Minibinder designs against a Flavobacteriaceae allene oxide cyclase barrel-like domain-containing protein

The starting design was a 63-residue minibinder with one strand and two helices. Its strand lay alongside an exposed strand of the target, an allene oxide cyclase barrel-like domain-containing protein from Flavobacteriaceae. All structures and binding effects described here were computed, and none was measured in a laboratory.

Target sequence: MKTKTTLLVAIIAVLFSCSPEHNESNMDSLVLDREGETSGDPVTLYQTDLMAGQNILMGYVRVDLVNGEIVVTYQSDGDWVIEETHLFIGELNQLPTNNGGNPKIGQFPYIGTHPAGTTTVAYTGQSMLTGQCVYVAAHAVVTNTISGQSETAWGAGVPIGGNSWAMMFEVCN

Starting binder sequence: QKPSIYVFPFNDDDDGDKKLLSSFLKYYKKLSKNGTEEDIESFLKQFSPVLEEYLKQKKKKKQ

Predicted complex (target, then binder):
Amino acid sequence: MKTKTTLLVAIIAVLFSCSPEHNESNMDSLVLDREGETSGDPVTLYQTDLMAGQNILMGYVRVDLVNGEIVVTYQSDGDWVIEETHLFIGELNQLPTNNGGNPKIGQFPYIGTHPAGTTTVAYTGQSMLTGQCVYVAAHAVVTNTISGQSETAWGAGVPIGGNSWAMMFEVCN
Amino acid sequence: QKPSIYVFPFNDDDDGDKKLLSSFLKYYKKLSKNGTEEDIESFLKQFSPVLEEYLKQKKKKKQ
Repeated sequence: MKTKTTLLVAIIAVLFSCSPEHNESNMDSLVLDREGETSGDPVTLYQTDLMAGQNILMGYVRVDLVNGEIVVTYQSDGDWVIEETHLFIGELNQLPTNNGGNPKIGQFPYIGTHPAGTTTVAYTGQSMLTGQCVYVAAHAVVTNTISGQSETAWGAGVPIGGNSWAMMFEVCN
Repeated sequence: QKPSIYVFPFNDDDDGDKKLLSSFLKYYKKLSKNGTEEDIESFLKQFSPVLEEYLKQKKKKKQ
């Protein structure tokens, strides 16, 4: 039981140890514990472009499987930051849409507003069984830090429908 | 609640660790007050791959 508490302390020490003093030894301990705990490396199930304003490639969305749970990662490139994310993961018939077929991103189950300067957003905790498929609709509000341009972004896939350019993609385990 | 979804924003700049740590501590504080040992264990397993990605990005930026 104490092993999990020790791992927690080591993780916190690593995060705070951007200052180089005595905390490098905690990284060595994490590596040893990690070998015993992480025999299954993450597997990427799917990756697609993160498109701003329909035509601007500004990053990617990646779905990884780790210990029976998926990690959905939004990654921006270059001069783009991620201000908000709205994420749907589930069966197609559960995707929130209005009567016109446009997605209702405010009803997506996973929503974040992120600190200034964010370039990576990871969502964890969604289970995925072997042989299961889900749809992912990955929305973001993004800003170019050079131009000040703000855009809606979507992980590229098939159209959701309606009058919007919103997209979704299927991921299978 | 049984399923717990966590969100971890970060970057690879000097303050990226502060963003990641802030999210970690937010969730850990709730779990230490209201969670079981199993909830904490599940959270740590969910956090581990995010930490690995963060560290990977930090290494790439330095080199």

Binder Tyr6, Phe8 and Phe10 made backbone hydrogen bonds along the target stretch from Thr119 to Thr124, while binder Ile5, Val7 and Pro9 added side-chain packing. The binder's second helix reached the same sheet through Gln46, Pro49, Val50, Glu53 and Gln57. Its first helix met a target loop through Lys19, and both helices touched a hydrophobic segment near the target's N-terminus. Each design below was made from the incumbent, the best design up to that point, and compared with it. Replacements always refer to the binder.

Design 1. F8P/E52I was predicted to impair binding severely, and no reliable complex emerged. Binder Phe8 had paired its backbone with target Ala122 and rested on Thr124, while binder Glu52 had formed a salt bridge with target Arg34. Proline lacks the amide hydrogen used in strand pairing and isoleucine has no charge, so either could have contributed.

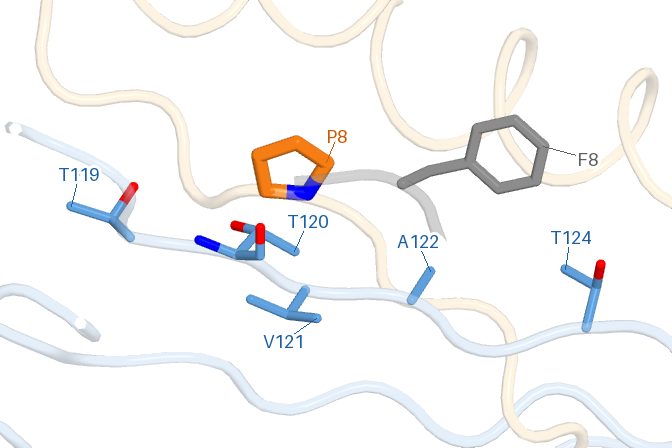
F8P (old side chain gray, new orange) overlaid on the incumbent's pose, with target Thr120, Ala122 and Thr124 in blue. These views use one predicted model apiece and draw its polar contacts as dashes; the text goes by what most predictions agree on, which may be fewer bonds.

Design 2. F10Y/D17M came out far behind in the prediction, with its placement uncertain. Binder Phe10 had bonded to the backbone of target Thr119 and Thr120 and packed against the latter, where an added hydroxyl may have fitted poorly. Binder Asp17 had only grazed target Leu15 and Cys18, but methionine there also removed a charge.

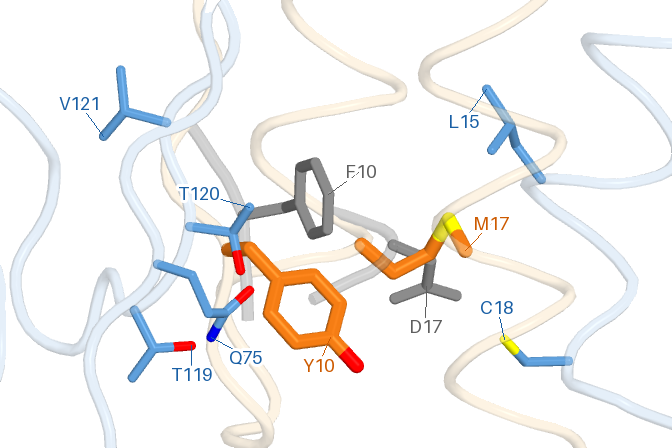
F10Y/D17M on the incumbent's pose, with target Leu15, Cys18, Thr119 and Thr120.

Design 3. With Y6N/Q46H, predicted binding was greatly reduced and the binder had no dependable position. Both original residues had hydrogen-bonded to target Thr124, and binder Gln46 had also bonded to the backbone of target Gly125. Asparagine favors strands less than tyrosine does, and histidine's rigid ring may not have reproduced the bonds of an amide.

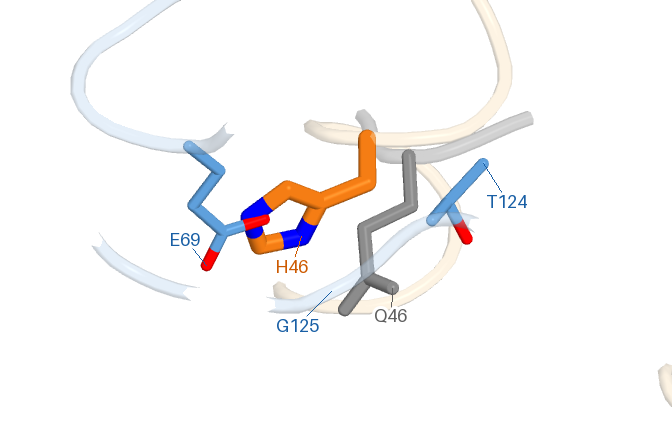
Q46H overlaid on the earlier pose near target Glu69, Thr124 and Gly125.

Design 4. L51G/K58S was expected to reduce affinity sharply and gave no convincing complex. Binder Leu51 had only brushed target Leu15, and binder Lys58 had no lasting contact, so lost contacts explained little. Glycine and serine both support helices poorly and may have loosened the second helix.

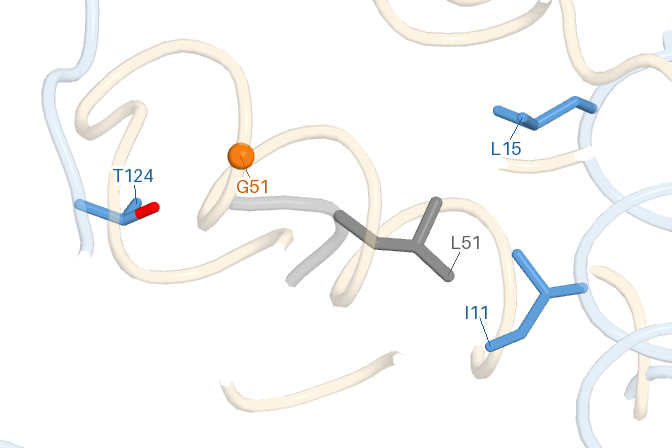
L51G on the incumbent's pose, with target Ile11, Leu15 and Thr124.

Design 5. D17E/K45A was expected to enhance affinity and became the incumbent. The longer Glu17 of the binder lightly touched target Val14 and Ser17 as well as Leu15 and Cys18, while binder position 45 had no stable contact before or after. These faint changes hardly explained the gain. Glutamate and alanine both favor helices, so a steadier binder fold was one possibility.

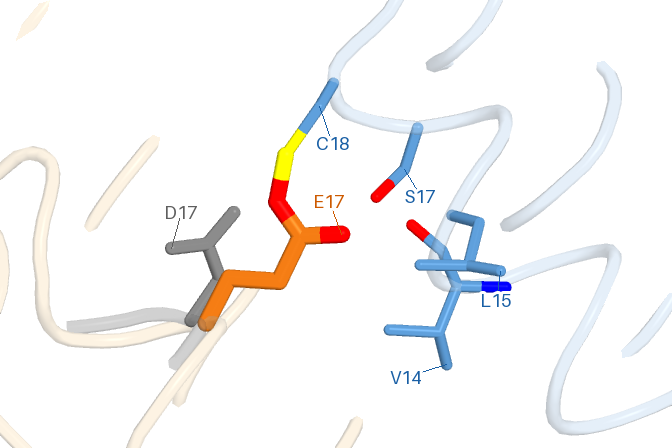
D17E beside target Val14, Leu15, Ser17 and Cys18.

Design 6. K19Q/L21S was predicted to be highly damaging, leaving the binding mode unresolved. Binder Lys19 had lain against target Pro115 and hydrogen-bonded to the backbone of Ala116, and binder Leu21 had packed against target Leu15. Glutamine is shorter than lysine and uncharged, and serine offers little nonpolar surface, so the first helix may have lost its hold at both places.

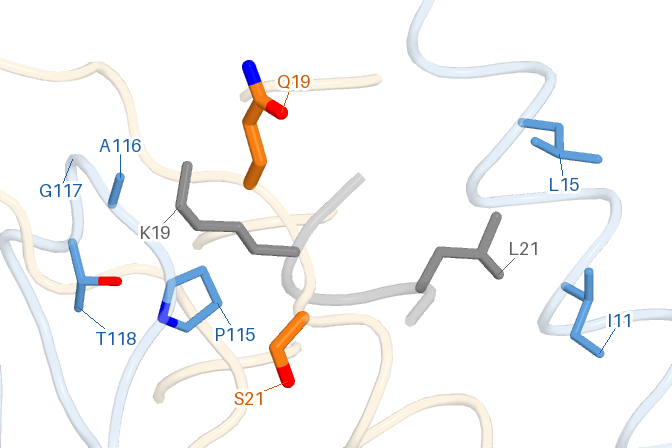
K19Q/L21S overlaid on the earlier pose, with target Leu15, Pro115 and Ala116.

Design 7. E52D/Q57R came out behind in the prediction. Binder Glu52, which in the incumbent sat near the like charge of target Glu35, gave way to an aspartate that formed a salt bridge with target Arg34. However, binder Arg57 merely leaned on target Gln75, where glutamine had hydrogen-bonded to both Gln75 and Thr120. Binder Asn11 also lost its packing with target Gly117. These losses may have outweighed the new charge pair.

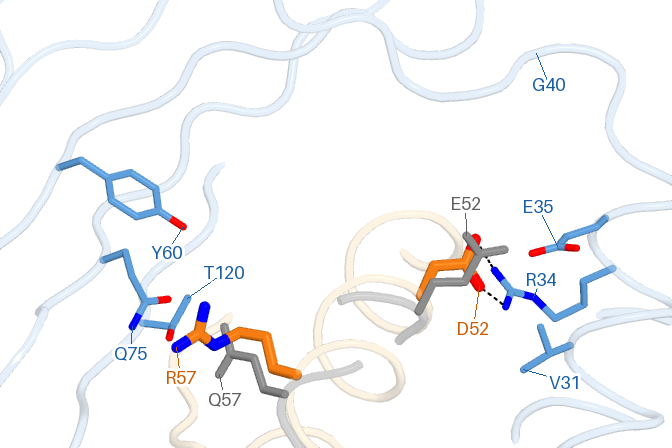
E52D/Q57R with target Arg34, Glu35, Gln75 and Thr120.

Design 8. For P3L/E41D, predicted binding was much reduced, and the model could not place the binder reliably. Binder Pro3 had made glancing contact with target Gly125 and Ser127, and binder Glu41 had no regular partner, so the contacts did not account for the result. Losing proline's rigidity just before the strand, or putting aspartate in a helix, may have mattered.

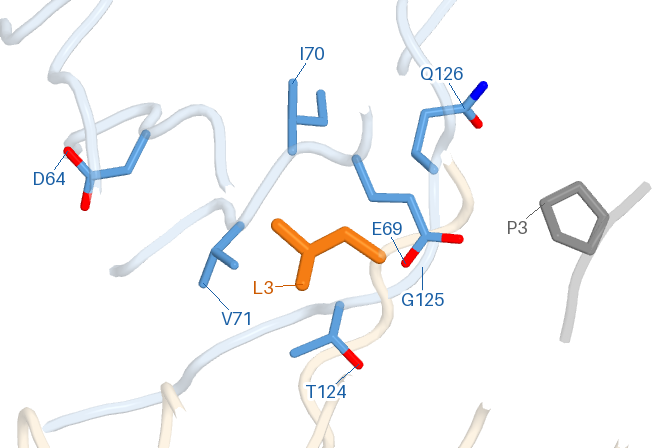
P3L on the incumbent's pose near target Glu69, Gly125 and Gln126.

Design 9. E37T/K58N was predicted to impair binding heavily, with no settled arrangement of the two chains. Binder Glu37 had made no persistent contact, and binder Lys58 had only skimmed target Cys18. The interface offered no clear explanation, though both replacements traded a charged, helix-friendly residue for a poorer helix former.

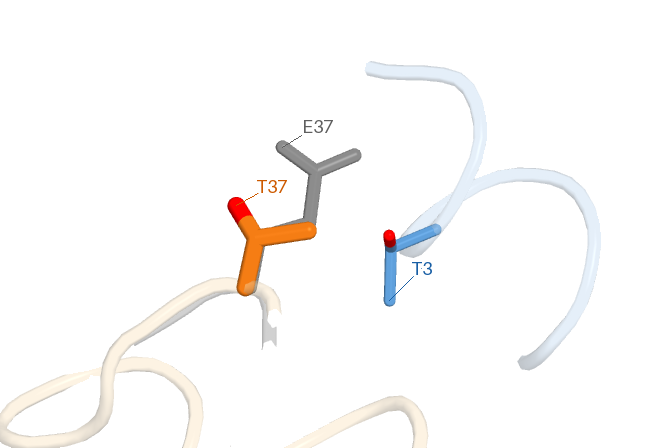
E37T overlaid on the earlier pose, with target Thr3.

Design 10. E17Q/K19R came out far behind in the prediction, despite forming new contacts. Binder Gln17 turned light touches into hydrogen bonds with target Asn23 and the backbone of Leu15 and Ser17. Binder Arg19 kept the bond to target Ala116 and added one to Thr118, but no longer packed against Pro115. Elsewhere, binder Phe24, Glu37 and Ser42 gained contacts, while binder Asn11 left target Gly117 and Thr119 and binder Gln57 lost its bond to target Thr120. The new interactions appeared to be a poor exchange for those around the end of the paired strand.

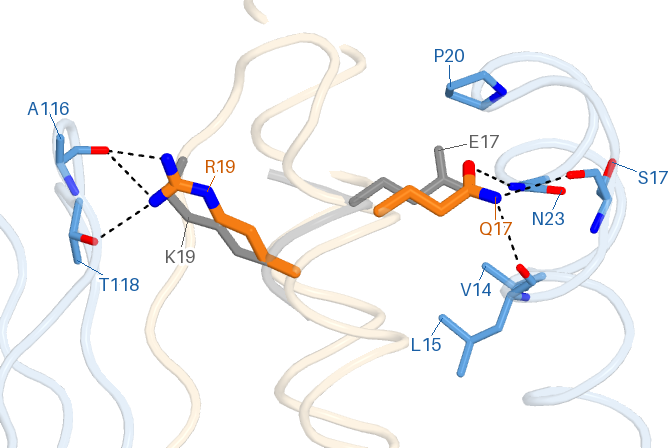
E17Q/K19R with target Leu15, Ser17, Asn23, Ala116 and Thr118.

Design 11. F10M/E41I was expected to reduce affinity greatly and yielded no trustworthy complex. Binder Glu41 had no consistent contact, whereas the binder's Phe10 ring had rested on target Thr120. As with the earlier tyrosine, the result was compatible with a site that prefers a flat, nonpolar ring, although neither replacement was tried alone.

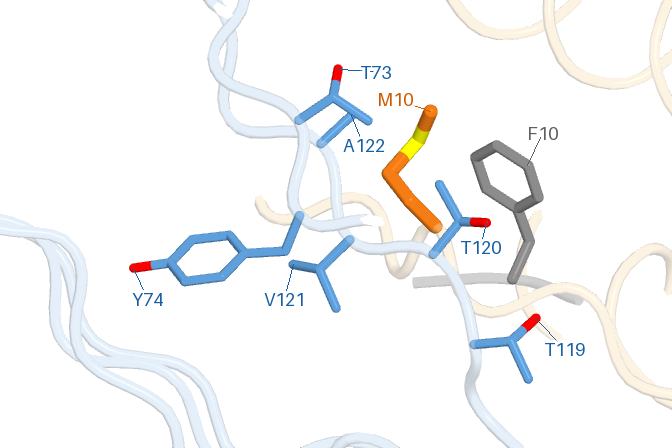
F10M on the incumbent's pose near target Thr119, Thr120 and Ala122.

Design 12. Y28K/E37Y was predicted to be very damaging, and the binder's position became uncertain. Neither binder Tyr28 nor Glu37 had a sustained contact with the target, so any effect was probably indirect. Exchanging aromatic and charged side chains could have disturbed how the helices packed together.

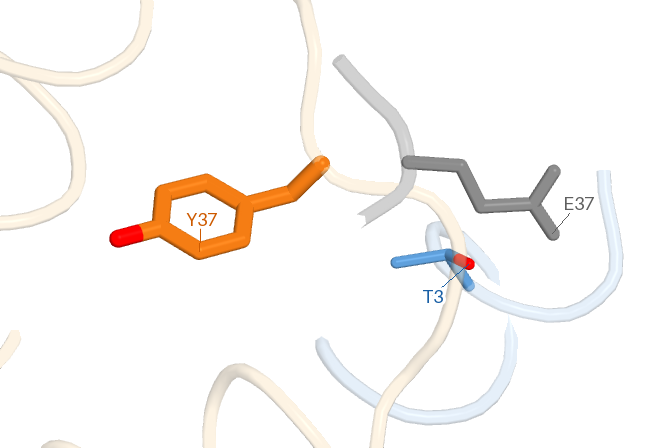
E37Y overlaid on the earlier pose, with target Thr3.

Design 13. With P9V/E17D, predicted binding was steeply reduced and no dependable complex formed. Binder Pro9 had nestled against target His114, Pro115 and Thr118, a fit that branched valine might not match. The second replacement shortened a side chain that had only lightly met the target. Since the starting design had docked with Asp17, suspicion fell more on position 9, without proof.

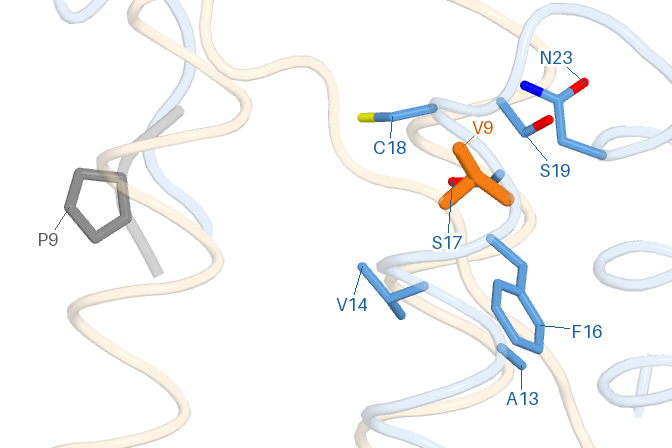
P9V on the incumbent's pose, with target Val14, Phe16, Ser17 and Cys18.

Design 14. Y6F/V7E came out far behind in the prediction, without a credible placement. Binder Val7 had packed against target Tyr123, and glutamate would bring a charge to that aromatic surface while favoring the strand less. Binder Tyr6 had paired with target Thr124 through its backbone, which phenylalanine could in principle still do.

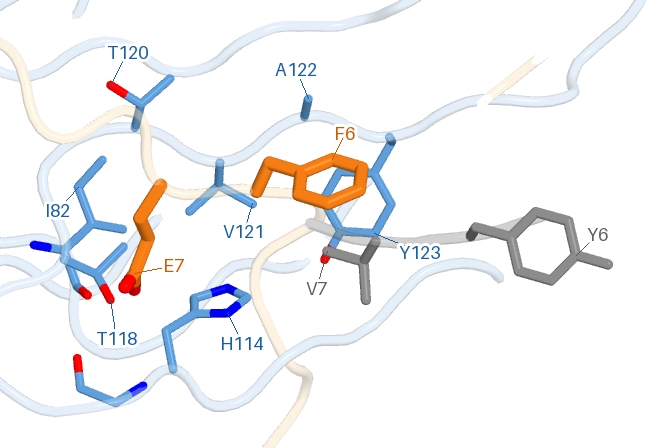
Y6F/V7E overlaid on the earlier pose near target His114, Ala122 and Tyr123.

Design 15. Y6F/Q57E was predicted to impair binding greatly, again leaving the complex ill defined. Binder position 6 lost only a hydroxyl. Binder Gln57 had hydrogen-bonded to target Gln75 and Thr120, and glutamate keeps that shape but adds a charge and cannot donate a hydrogen bond. Together with the arginine result, this hinted that a neutral amide suited the site.

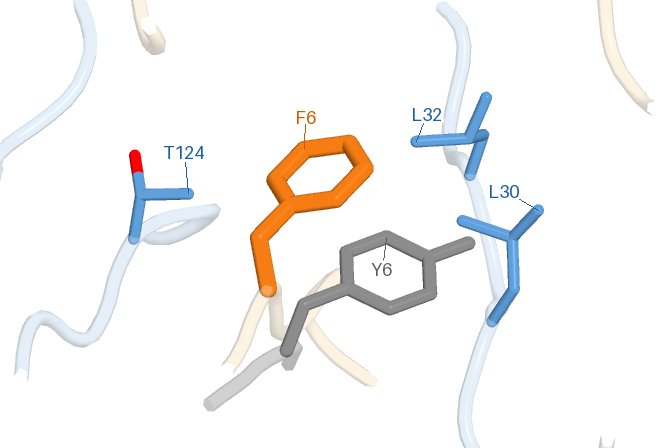
Y6F with target Leu30, Leu32 and Thr124.

Design 16. Q46N/L51A was predicted to improve binding and became the incumbent, carrying D17E/K45A with it. Binder Asn46 kept the hydrogen bonds to target Thr124 and the Gly125 backbone and added one to Glu69, while giving up packing on Gly125. Binder Ala51 lost leucine's contact with target Val14. Elsewhere, binder Phe47 gained packing against target Leu15, and binder Lys62 lost a salt bridge with target Glu24. The shorter amide plausibly fitted this polar spot better, and alanine, unlike the earlier glycine, should preserve the helix. The two effects could not be separated.

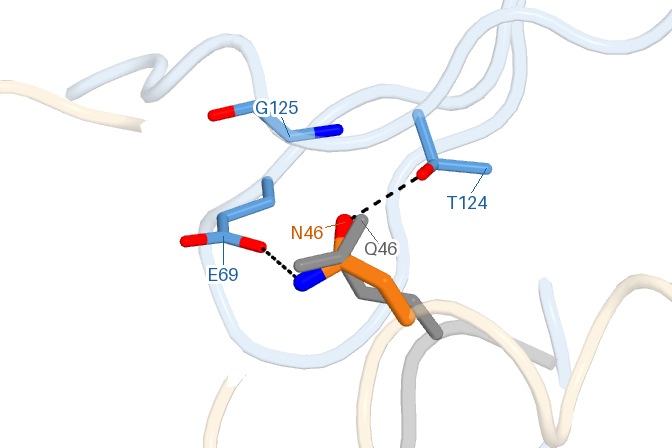
Q46N with target Glu69, Thr124 and Gly125.

Design 17. Y6F/P49V was expected to reduce affinity drastically and produced no reliable docking. Binder Pro49 had packed against target Val66. Valine is also nonpolar but could have altered the local shape of the helix. The accompanying loss of the hydroxyl from binder Tyr6 was an equally possible cause.

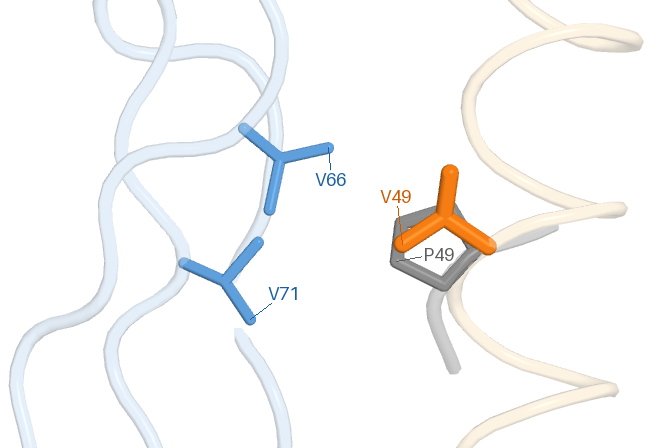
P49V on the incumbent's pose beside target Val66 and Val71.

Design 18. S4F/Y6F was predicted to be severely damaging, with no well-defined complex. Binder Ser4 had only just reached target Thr124 and Gly125, where a bulky ring may have crowded the start of the strand. Every design containing Y6F had fared very poorly, suggesting a role for the hydroxyl that the backbone contact of Tyr6 did not explain. Y6F was never tested alone, however.

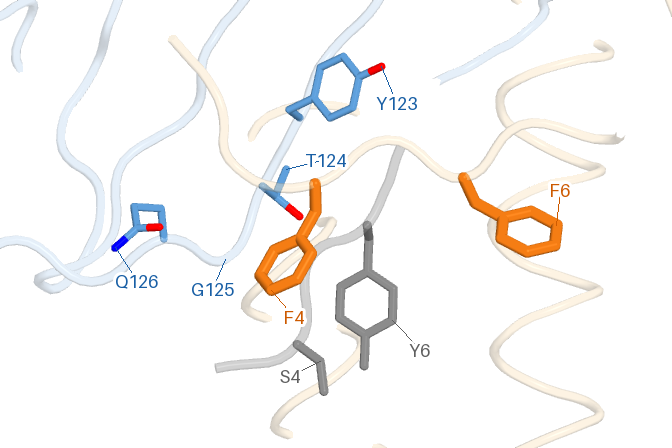
S4F/Y6F overlaid on the earlier pose near target Tyr123, Thr124, Gly125 and Gln126.

The best design overall was design 16, which carried D17E/K45A/Q46N/L51A. It came out far ahead of the starting design in the prediction, and its interface was modelled with confidence.

Final binder sequence: QKPSIYVFPFNDDDDGEKKLLSSFLKYYKKLSKNGTEEDIESFLANFSPVAEEYLKQKKKKKQ

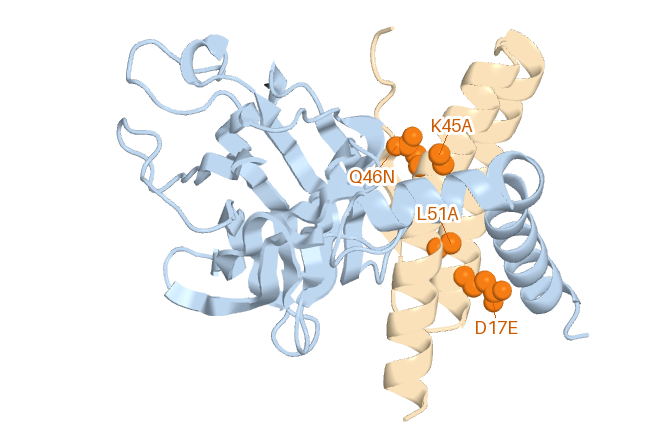
The final complex, with the target pale blue, the binder pale orange and the side chains that differ from the start as orange spheres.

The predictions favored a binder that pairs a strand with target Thr119 to Thr124, using Tyr6, Phe8 and Phe10. Nonpolar side chains accompanied that pairing: binder Ile5 against target Tyr110, Val7 against Tyr123, and Pro9 against His114, Pro115 and Thr118. Binder Asn11 and Lys19 held the adjoining target loop.

On the second helix, the favored designs had neutral amides at the polar sites, with binder Asn46 facing target Glu69, Thr124 and Gly125, and binder Gln57 facing target Gln75 and Thr120. Binder Glu53 supplied a counter-charge for target Arg62, while binder Phe47, Pro49 and Val50 covered target Ile11 and Leu15, Val66, and Ala122 respectively. At the margins, helix-friendly glutamate at binder position 17 and alanine at 45 and 51 featured in the improvements.

Because replacements came in pairs, the cautions are inferences. The predictions argued against altering the strand residues, even conservatively, replacing Lys19, placing a charge at position 57 or putting poor helix formers in the helices. Extra hydrogen bonds or salt bridges were not favored when contacts around target Gly117 to Thr120 were lost along the way.